# Editing a nanobody against a bacterial HTH crp-type domain-containing protein

Target, an HTH crp-type domain-containing protein from bacteria: MIQLIEQVTFQKLDQRLAAILLRRGPALHTTHQQLADELGSVREVISRLLNDFKEQGAVAVERGKIFVLKETILQQIAQTEGDFSH

Starting nanobody, numbered sequentially rather than by an antibody scheme: QVQLQESGGGLVQAGGSLRLSCAASGSISSLNTMTWYRQAPGKQREWVATMKEDGRLAYASSVEGRFTLSRDNAKNTVYLQMNSLKPEDTAVYYCNLYMNLRNYWGQGTQVTVSS

Predicted starting complex, target first:
Amino acid sequence: MIQLIEQVTFQKLDQRLAAILLRRGPALHTTHQQLADELGSVREVISRLLNDFKEQGAVAVERGKIFVLKETILQQIAQTEGDFSH
Amino acid sequence: QVQLQESGGGLVQAGGSLRLSCAASGSISSLNTMTWYRQAPGKQREWVATMKEDGRLAYASSVEGRFTLSRDNAKNTVYLQMNSLKPEDTAVYYCNLYMNLRNYWGQGTQVTVSS
């Protein structure tokens, strides 16, 4: 059960945030608190993740608005796969 | 190799207009994202406007309605038409080209808006 729960919830918070932005973009009218509630997190964590995305140029962040600028950056974050060499 | 050159900056009175150009040279993919940023002295660089690879446009709230993006694909050039300029628009304007998972930057062009 613990292994199954970890597999079901293995997707990291940054992956889940990136997926939401891609799904609801390219212009989102939302607050960092609302995103935190949706993701089961706290506002401060969501704000740090959004700043990381902004520093990568993937989004622009304004009061009550998020613009998706470079979808491929978010797609790579959302689609993080374990790439294992043999 | 990709190079970007901004041009069209200068001194203009408040209420005036300028058109900035960002000309790209080298191997330019049609699947690119072009962004204008600006940086005033003593401030952090701020986002101004983006033309996405599918042609969709996004503008910072501070410039929406006054600034317009356009492009000339034959010249690999993106333009920023800046109307109703305010002293607060004074900054060095930089273009950024994102393609093939890489960012390319121009050297910037100065825009000065006097009252």

All structures and changes in binding described here are computational predictions, and none has been checked by experiment.

1. What does Y98F, in the binder's CDR3, do to binding? Result: The variant is predicted to bind about as well as the parent sequence, which stays as it is. Tyr98 rests against target Lys70 and Ile73 and hydrogen-bonds to Thr72. Phe98 lacks the hydroxyl and loses that bond but keeps the packing, which suggests that the hydroxyl adds little.

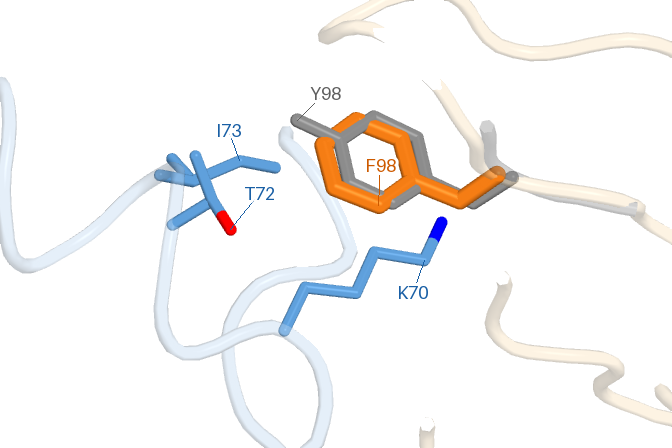
Y98F with target Lys70, Thr72 and Ile73, showing the old side chain in gray, the new one in orange and the target's residues in blue. Only one of the repeated predictions is pictured each time, with dashes for its possible hydrogen bonds; a bond that most other predictions lack is treated as absent in the text.

2. How does K52T, in CDR2, fare? Result: It is predicted to bind far worse and is dropped. Lys52 forms a salt bridge with target Glu71 and a hydrogen bond to the backbone of Val68, while the variant has no reliably modelled binding position. Threonine is uncharged and probably too short to replace either interaction.

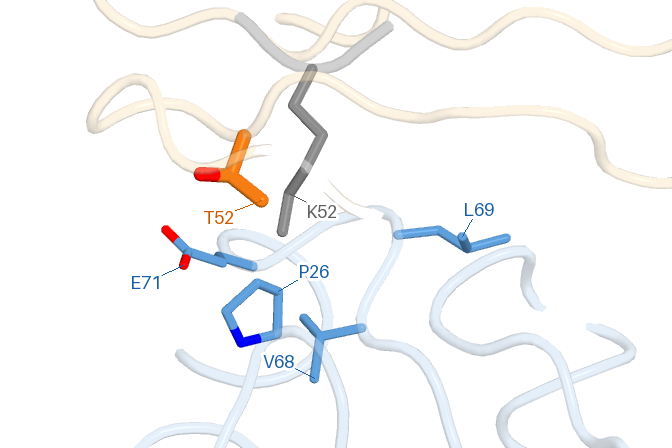
K52T with target Pro26, Val68, Leu69 and Glu71.

3. What follows from T50Y, also in CDR2? Result: The edit is predicted to impair binding severely, so Thr50 stays. Threonine lies against target Leu69, and with tyrosine the nanobody cannot be placed on the target with confidence. A large ring may not fit the space beside Leu69.

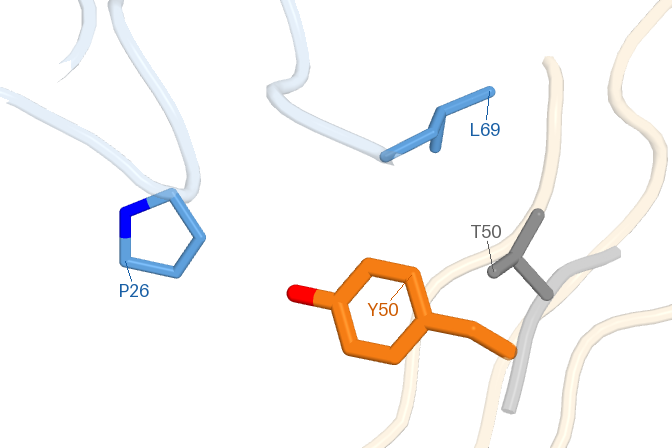
T50Y with target Pro26 and Leu69.

4. What happens when T50M puts a flexible, nonpolar side chain there? Result: This variant is also predicted to bind far worse and is set aside. Methionine might seem a natural partner for target Leu69, yet no dependable complex emerges. Its extra length may outweigh its suitable chemistry.

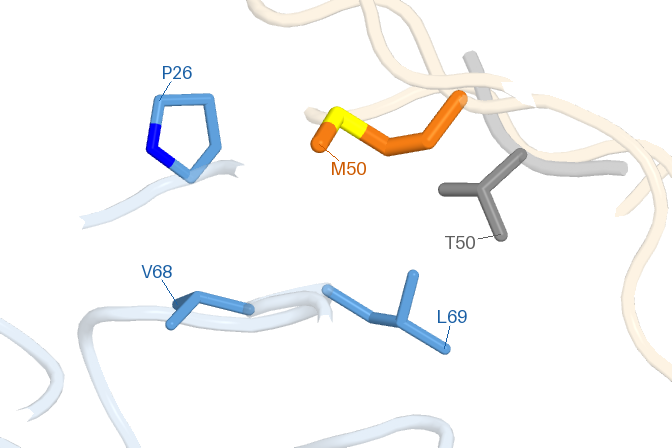
T50M with target Pro26, Val68 and Leu69.

5. How does T50N compare with the parent sequence? Result: It is predicted to bind much worse, and Thr50 again remains. The binding arrangement becomes uncertain, although asparagine is only a little larger than threonine. It is more polar and has no methyl group to offer target Leu69, so shape and chemistry probably matter here as well as size.

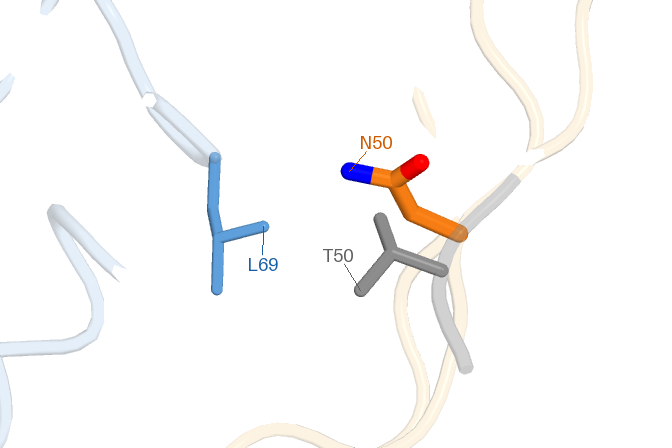
T50N beside target Leu69.

6. What is the effect of K52M together with N103Y in CDR3? Result: The pair is predicted to impair binding greatly, and neither edit is kept. In the parent sequence, Lys52 engages target Val68 and Glu71, and Asn103 hydrogen-bonds to target Lys70. The variant yields no trustworthy structure of the complex. Methionine cannot form the salt bridge and tyrosine may be too bulky, but their effects cannot be separated.

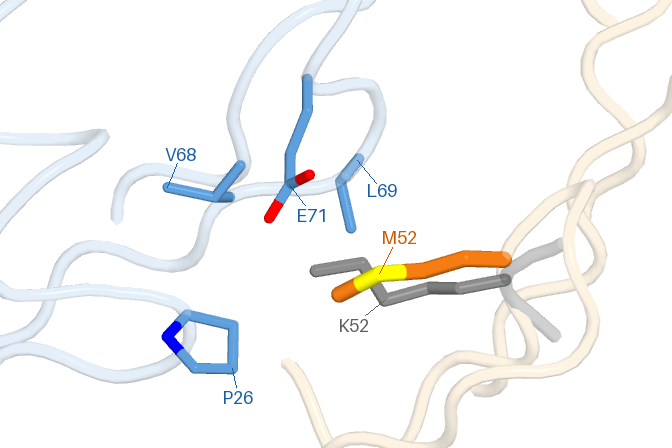
K52M with target Pro26, Val68, Leu69 and Glu71.

7. What does N100G do in CDR3? Result: The variant is predicted to bind worse and is not kept. Neither Asn100 nor Gly100 touches the target consistently, so the contacts do not explain this. One possibility is that glycine loosens the loop that carries binder Tyr98 and Leu101.

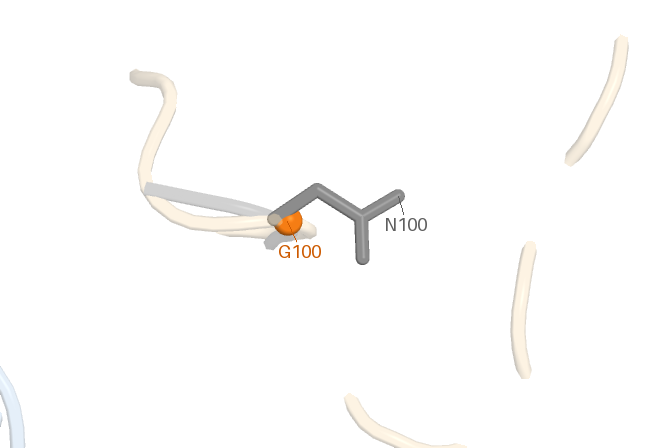
N100G, with no target residue near enough to be drawn.

8. How do the CDR3 edits N96Q and Y98V fare together? Result: They are predicted to impair binding sharply, leaving the parent sequence unchanged. Asn96 hydrogen-bonds to target Lys70, and Tyr98 contacts target Lys70, Thr72 and Ile73. With both replaced, the nanobody's placement is in doubt. Altering two partners of Lys70 may be the cause, though this variant cannot show how much each edit costs.

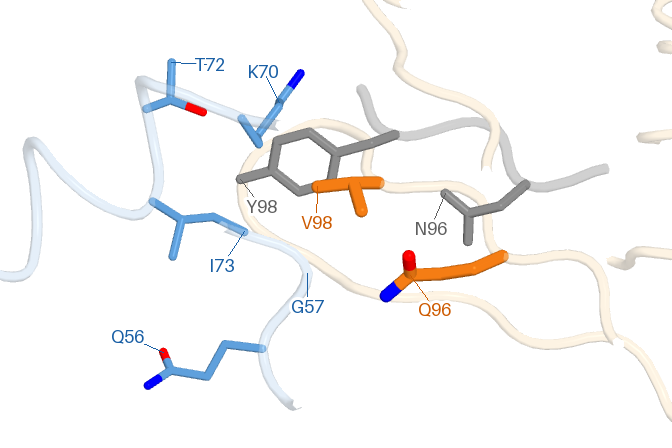
N96Q and Y98V with target Gln56, Gly57, Lys70, Thr72 and Ile73.

9. What comes of pairing Y59V in CDR2 with L101N in CDR3? Result: The variant is predicted to bind far worse and is discarded. Tyr59 only grazes target Phe67, and Leu101 leans on target Gln76. No reliable complex is modelled after the edits. Both remove nonpolar surface, which may contribute, but neither can be singled out.

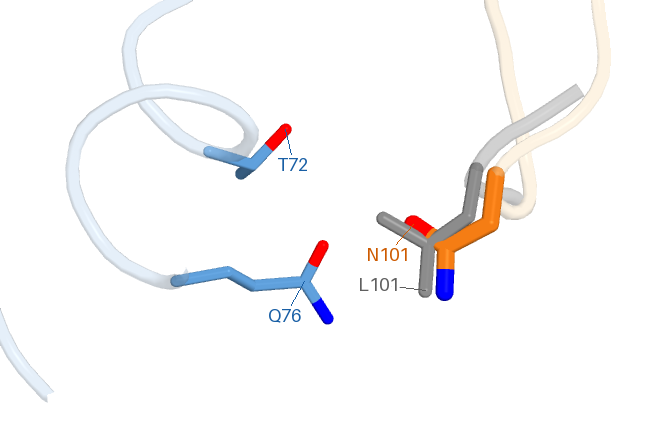
L101N laid onto the pose of the parent sequence, with target Thr72 and Gln76.

10. What does N96Q do alone? Result: It is predicted to impair binding, so Asn96 stays. Gln96 still hydrogen-bonds to target Lys70, so no lost contact accounts for the outcome. The longer, more flexible side chain may make the same bond less favorably. The larger drop in variant 8 suggests that Y98V adds a cost there.

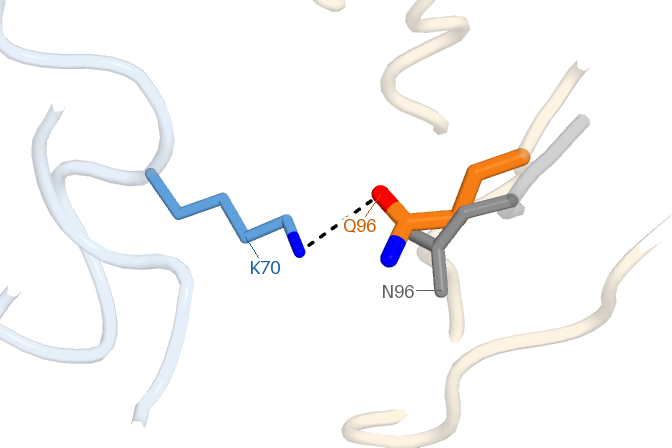
N96Q beside target Lys70.

11. How does Y59M affect binding? Result: The variant is predicted to bind worse, and Tyr59 is retained. Tyrosine's faint contact with target Phe67 disappears, and Met59 makes no lasting contact of its own. So small a loss is a thin explanation, and the ring may also help support the nanobody's local structure.

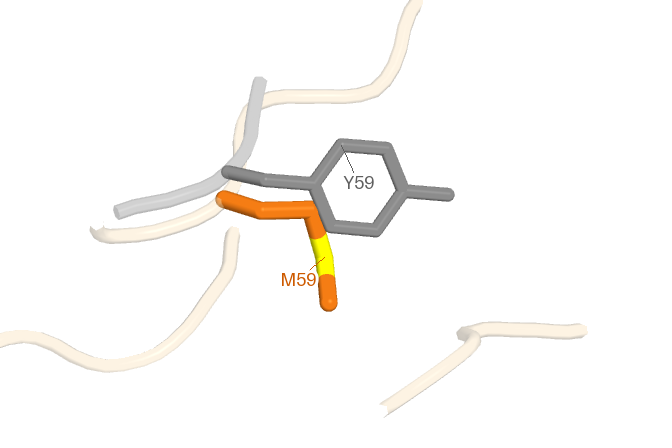
Y59M, with no target residue near enough to be drawn.

12. What happens with L101A? Result: This edit is predicted to impair binding and is left behind. Leu101 sits against target Gln76, which Ala101 scarcely reaches. The contact shrinks, but one variant does not establish that this causes the decline.

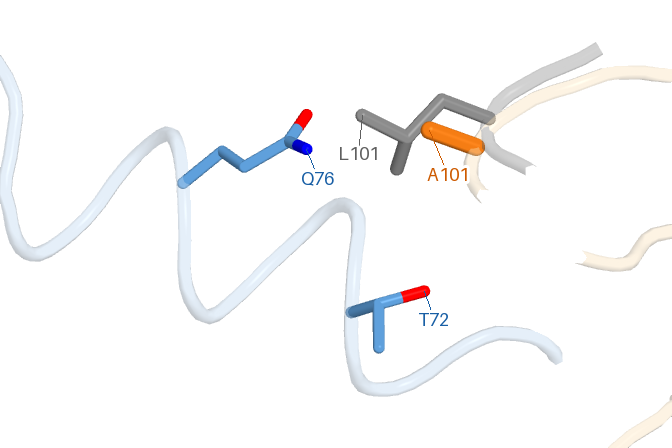
L101A with target Thr72 and Gln76.

13. What is the outcome of combining K52R with Y98F? Result: The variant is predicted to bind better and becomes the parent sequence, carrying both edits forward. Arg52 keeps the salt bridge to target Glu71 and the hydrogen bond to the Val68 backbone, and adds packing against Pro26 and Glu71. Phe98 still meets target Lys70 and Ile73, without the bond to Thr72. Since Y98F alone makes little difference, the gain probably comes from arginine, whose broad guanidinium group preserves the charge while offering more surface.

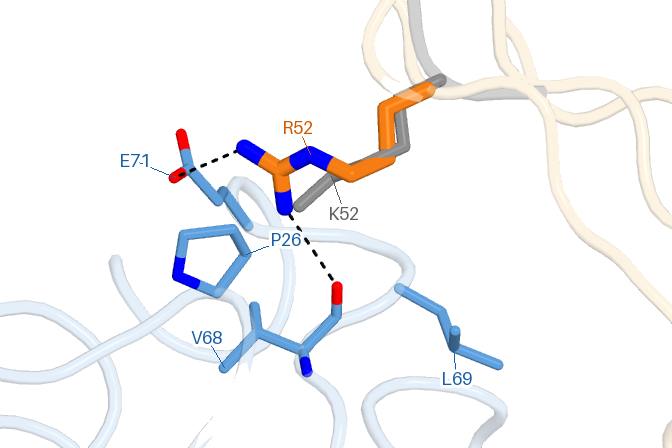
K52R with target Pro26, Val68, Leu69 and Glu71.

14. How does the new parent sequence respond to T50V and F98W? Result: With these edits it is predicted to bind far worse, and neither is adopted. Val50 touches target Leu69 as threonine does. Trp98 keeps the packing on target Lys70 and Ile73 and adds a hydrogen bond to Thr72, while binder Leu101 loses its contact with Thr72. These modest changes do not readily explain so large a drop. The missing hydroxyl at 50, the larger ring at 98 or both could be responsible.

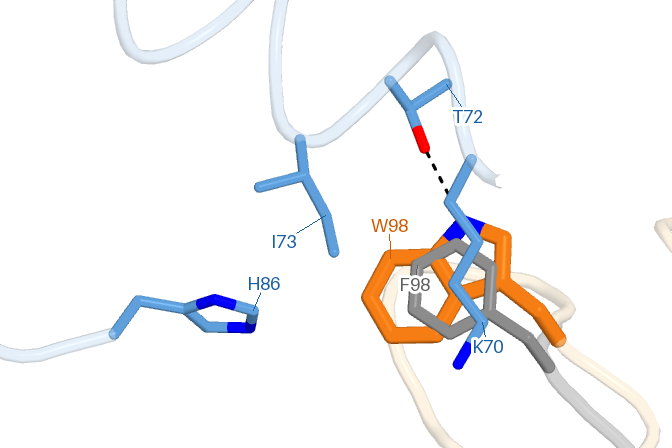
F98W with target Lys70, Thr72, Ile73 and His86.

15. What does R56I, in CDR2, do? Result: The edit is predicted to improve binding and joins the parent sequence. Both Arg56 and Ile56 lie against target Pro26, and binder Ala58 now gains a contact with target Phe67. A compact hydrophobic side chain probably suits the nonpolar proline ring better than a long, charged one, and may let this part of CDR2 settle closer.

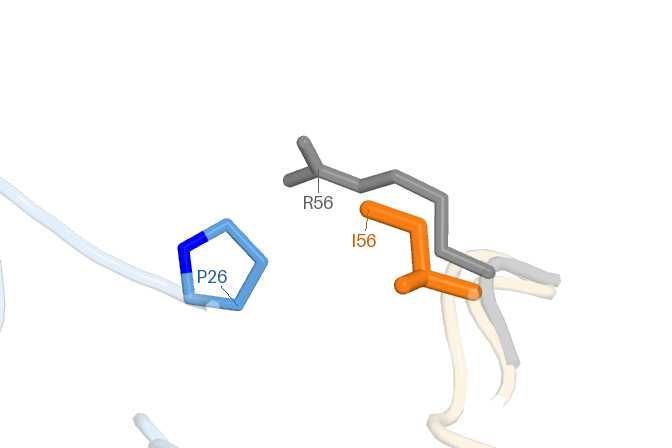
R56I beside target Pro26.

16. How does R52I fare? Result: It is predicted to bind far worse, so Arg52 stays. In the parent sequence, arginine packs against target Pro26, Leu69 and Glu71, hydrogen-bonds to the Val68 backbone and pairs with the charge of Glu71. The variant gives no convincing bound arrangement. Isoleucine can make neither polar interaction, which fits the inference that this position needs a long, positively charged side chain.

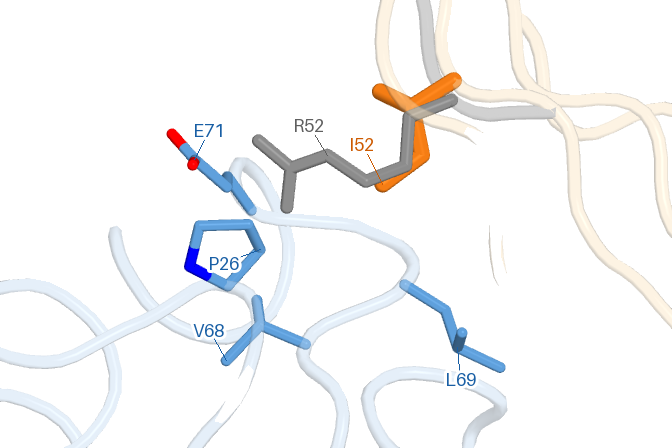
R52I laid onto the pose of the parent sequence, with target Pro26, Val68, Leu69 and Glu71.

17. What is the effect of L101G? Result: Binding is predicted to stay about the same, and the parent sequence keeps Leu101. Glycine gives up leucine's contacts with target Thr72 and Gln76, and binder Arg52 no longer rests on target Leu69. Leucine's packing therefore seems dispensable here. The contacts do not explain why glycine is tolerated when alanine is not, although the two edits are made in different parent sequences.

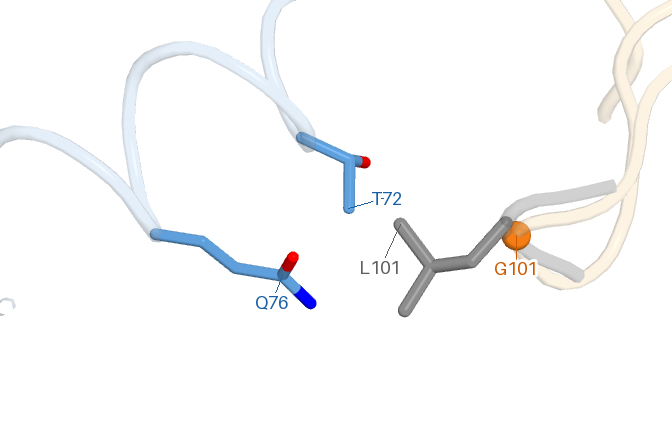
L101G with target Thr72 and Gln76.

18. What follows from A58L, in CDR2? Result: The variant is predicted to bind better, and the edit is kept. Ala58 touches only target Phe67, whereas Leu58 reaches both Phe67 and Pro26. Binder Arg52 loses its contact with target Leu69, but covering more of this nonpolar patch appears to outweigh that loss.

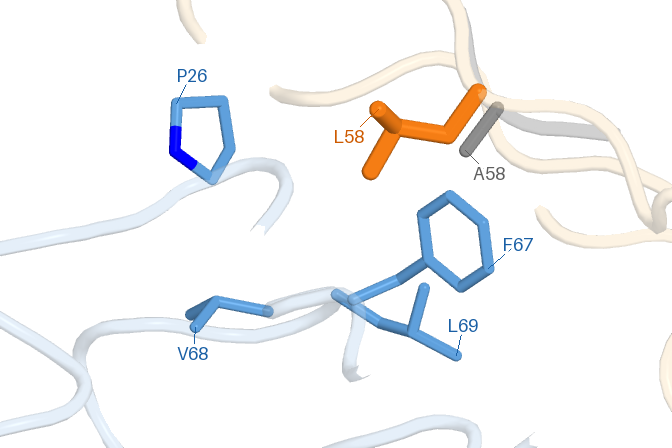
A58L with target Pro26, Phe67, Val68 and Leu69.

The best design overall is variant 18, which carries K52R, R56I, A58L and Y98F. It is predicted to bind far better than the starting nanobody, and its interface is modelled with confidence.

Final sequence: QVQLQESGGGLVQAGGSLRLSCAASGSISSLNTMTWYRQAPGKQREWVATMREDGILLYASSVEGRFTLSRDNAKNTVYLQMNSLKPEDTAVYYCNLFMNLRNYWGQGTQVTVSS

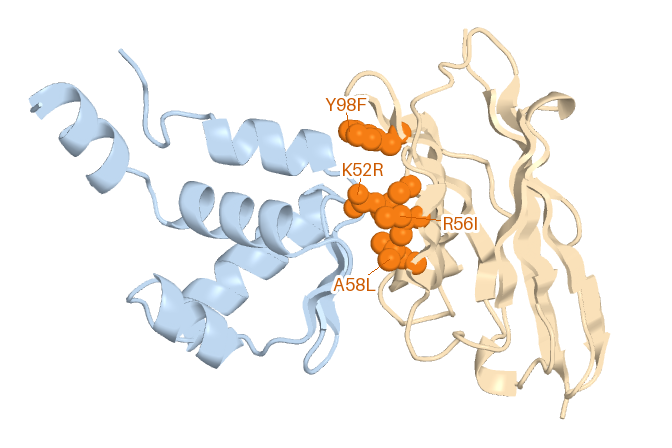
The whole final complex, with the target in pale blue, the binder in pale orange and the side chains that differ from the start as orange spheres.

What does this target want from a binder? In CDR2, the predictions favor a long, positively charged residue at 52, preferably arginine, to reach target Glu71 and the Val68 backbone. Nearby they favor aliphatic side chains, with Ile56 on target Pro26 and Leu58 spanning target Pro26 and Phe67. Position 50, against target Leu69, does best as threonine among the residues tried.

In CDR3, they favor phenylalanine or tyrosine at 98, against target Lys70 and Ile73, and asparagine over glutamine at 96 for the hydrogen bond to Lys70. Binder Asn103 also bonds to that lysine but is never edited alone. In the modelled framework, Trp47 covers target Ala60, Phe67 and Leu69, and Ser61 hydrogen-bonds to target Glu62 and Lys65, though alternatives at these two positions are untested.

The predictions argue most strongly against removing the charge at 52 or putting a larger or more polar residue at 50. They also disfavor glycine at 100 and methionine at 59, despite little direct contact at either position. Valine and tryptophan at 98 fare poorly but appear only alongside other edits, and the evidence on shortening Leu101 is mixed.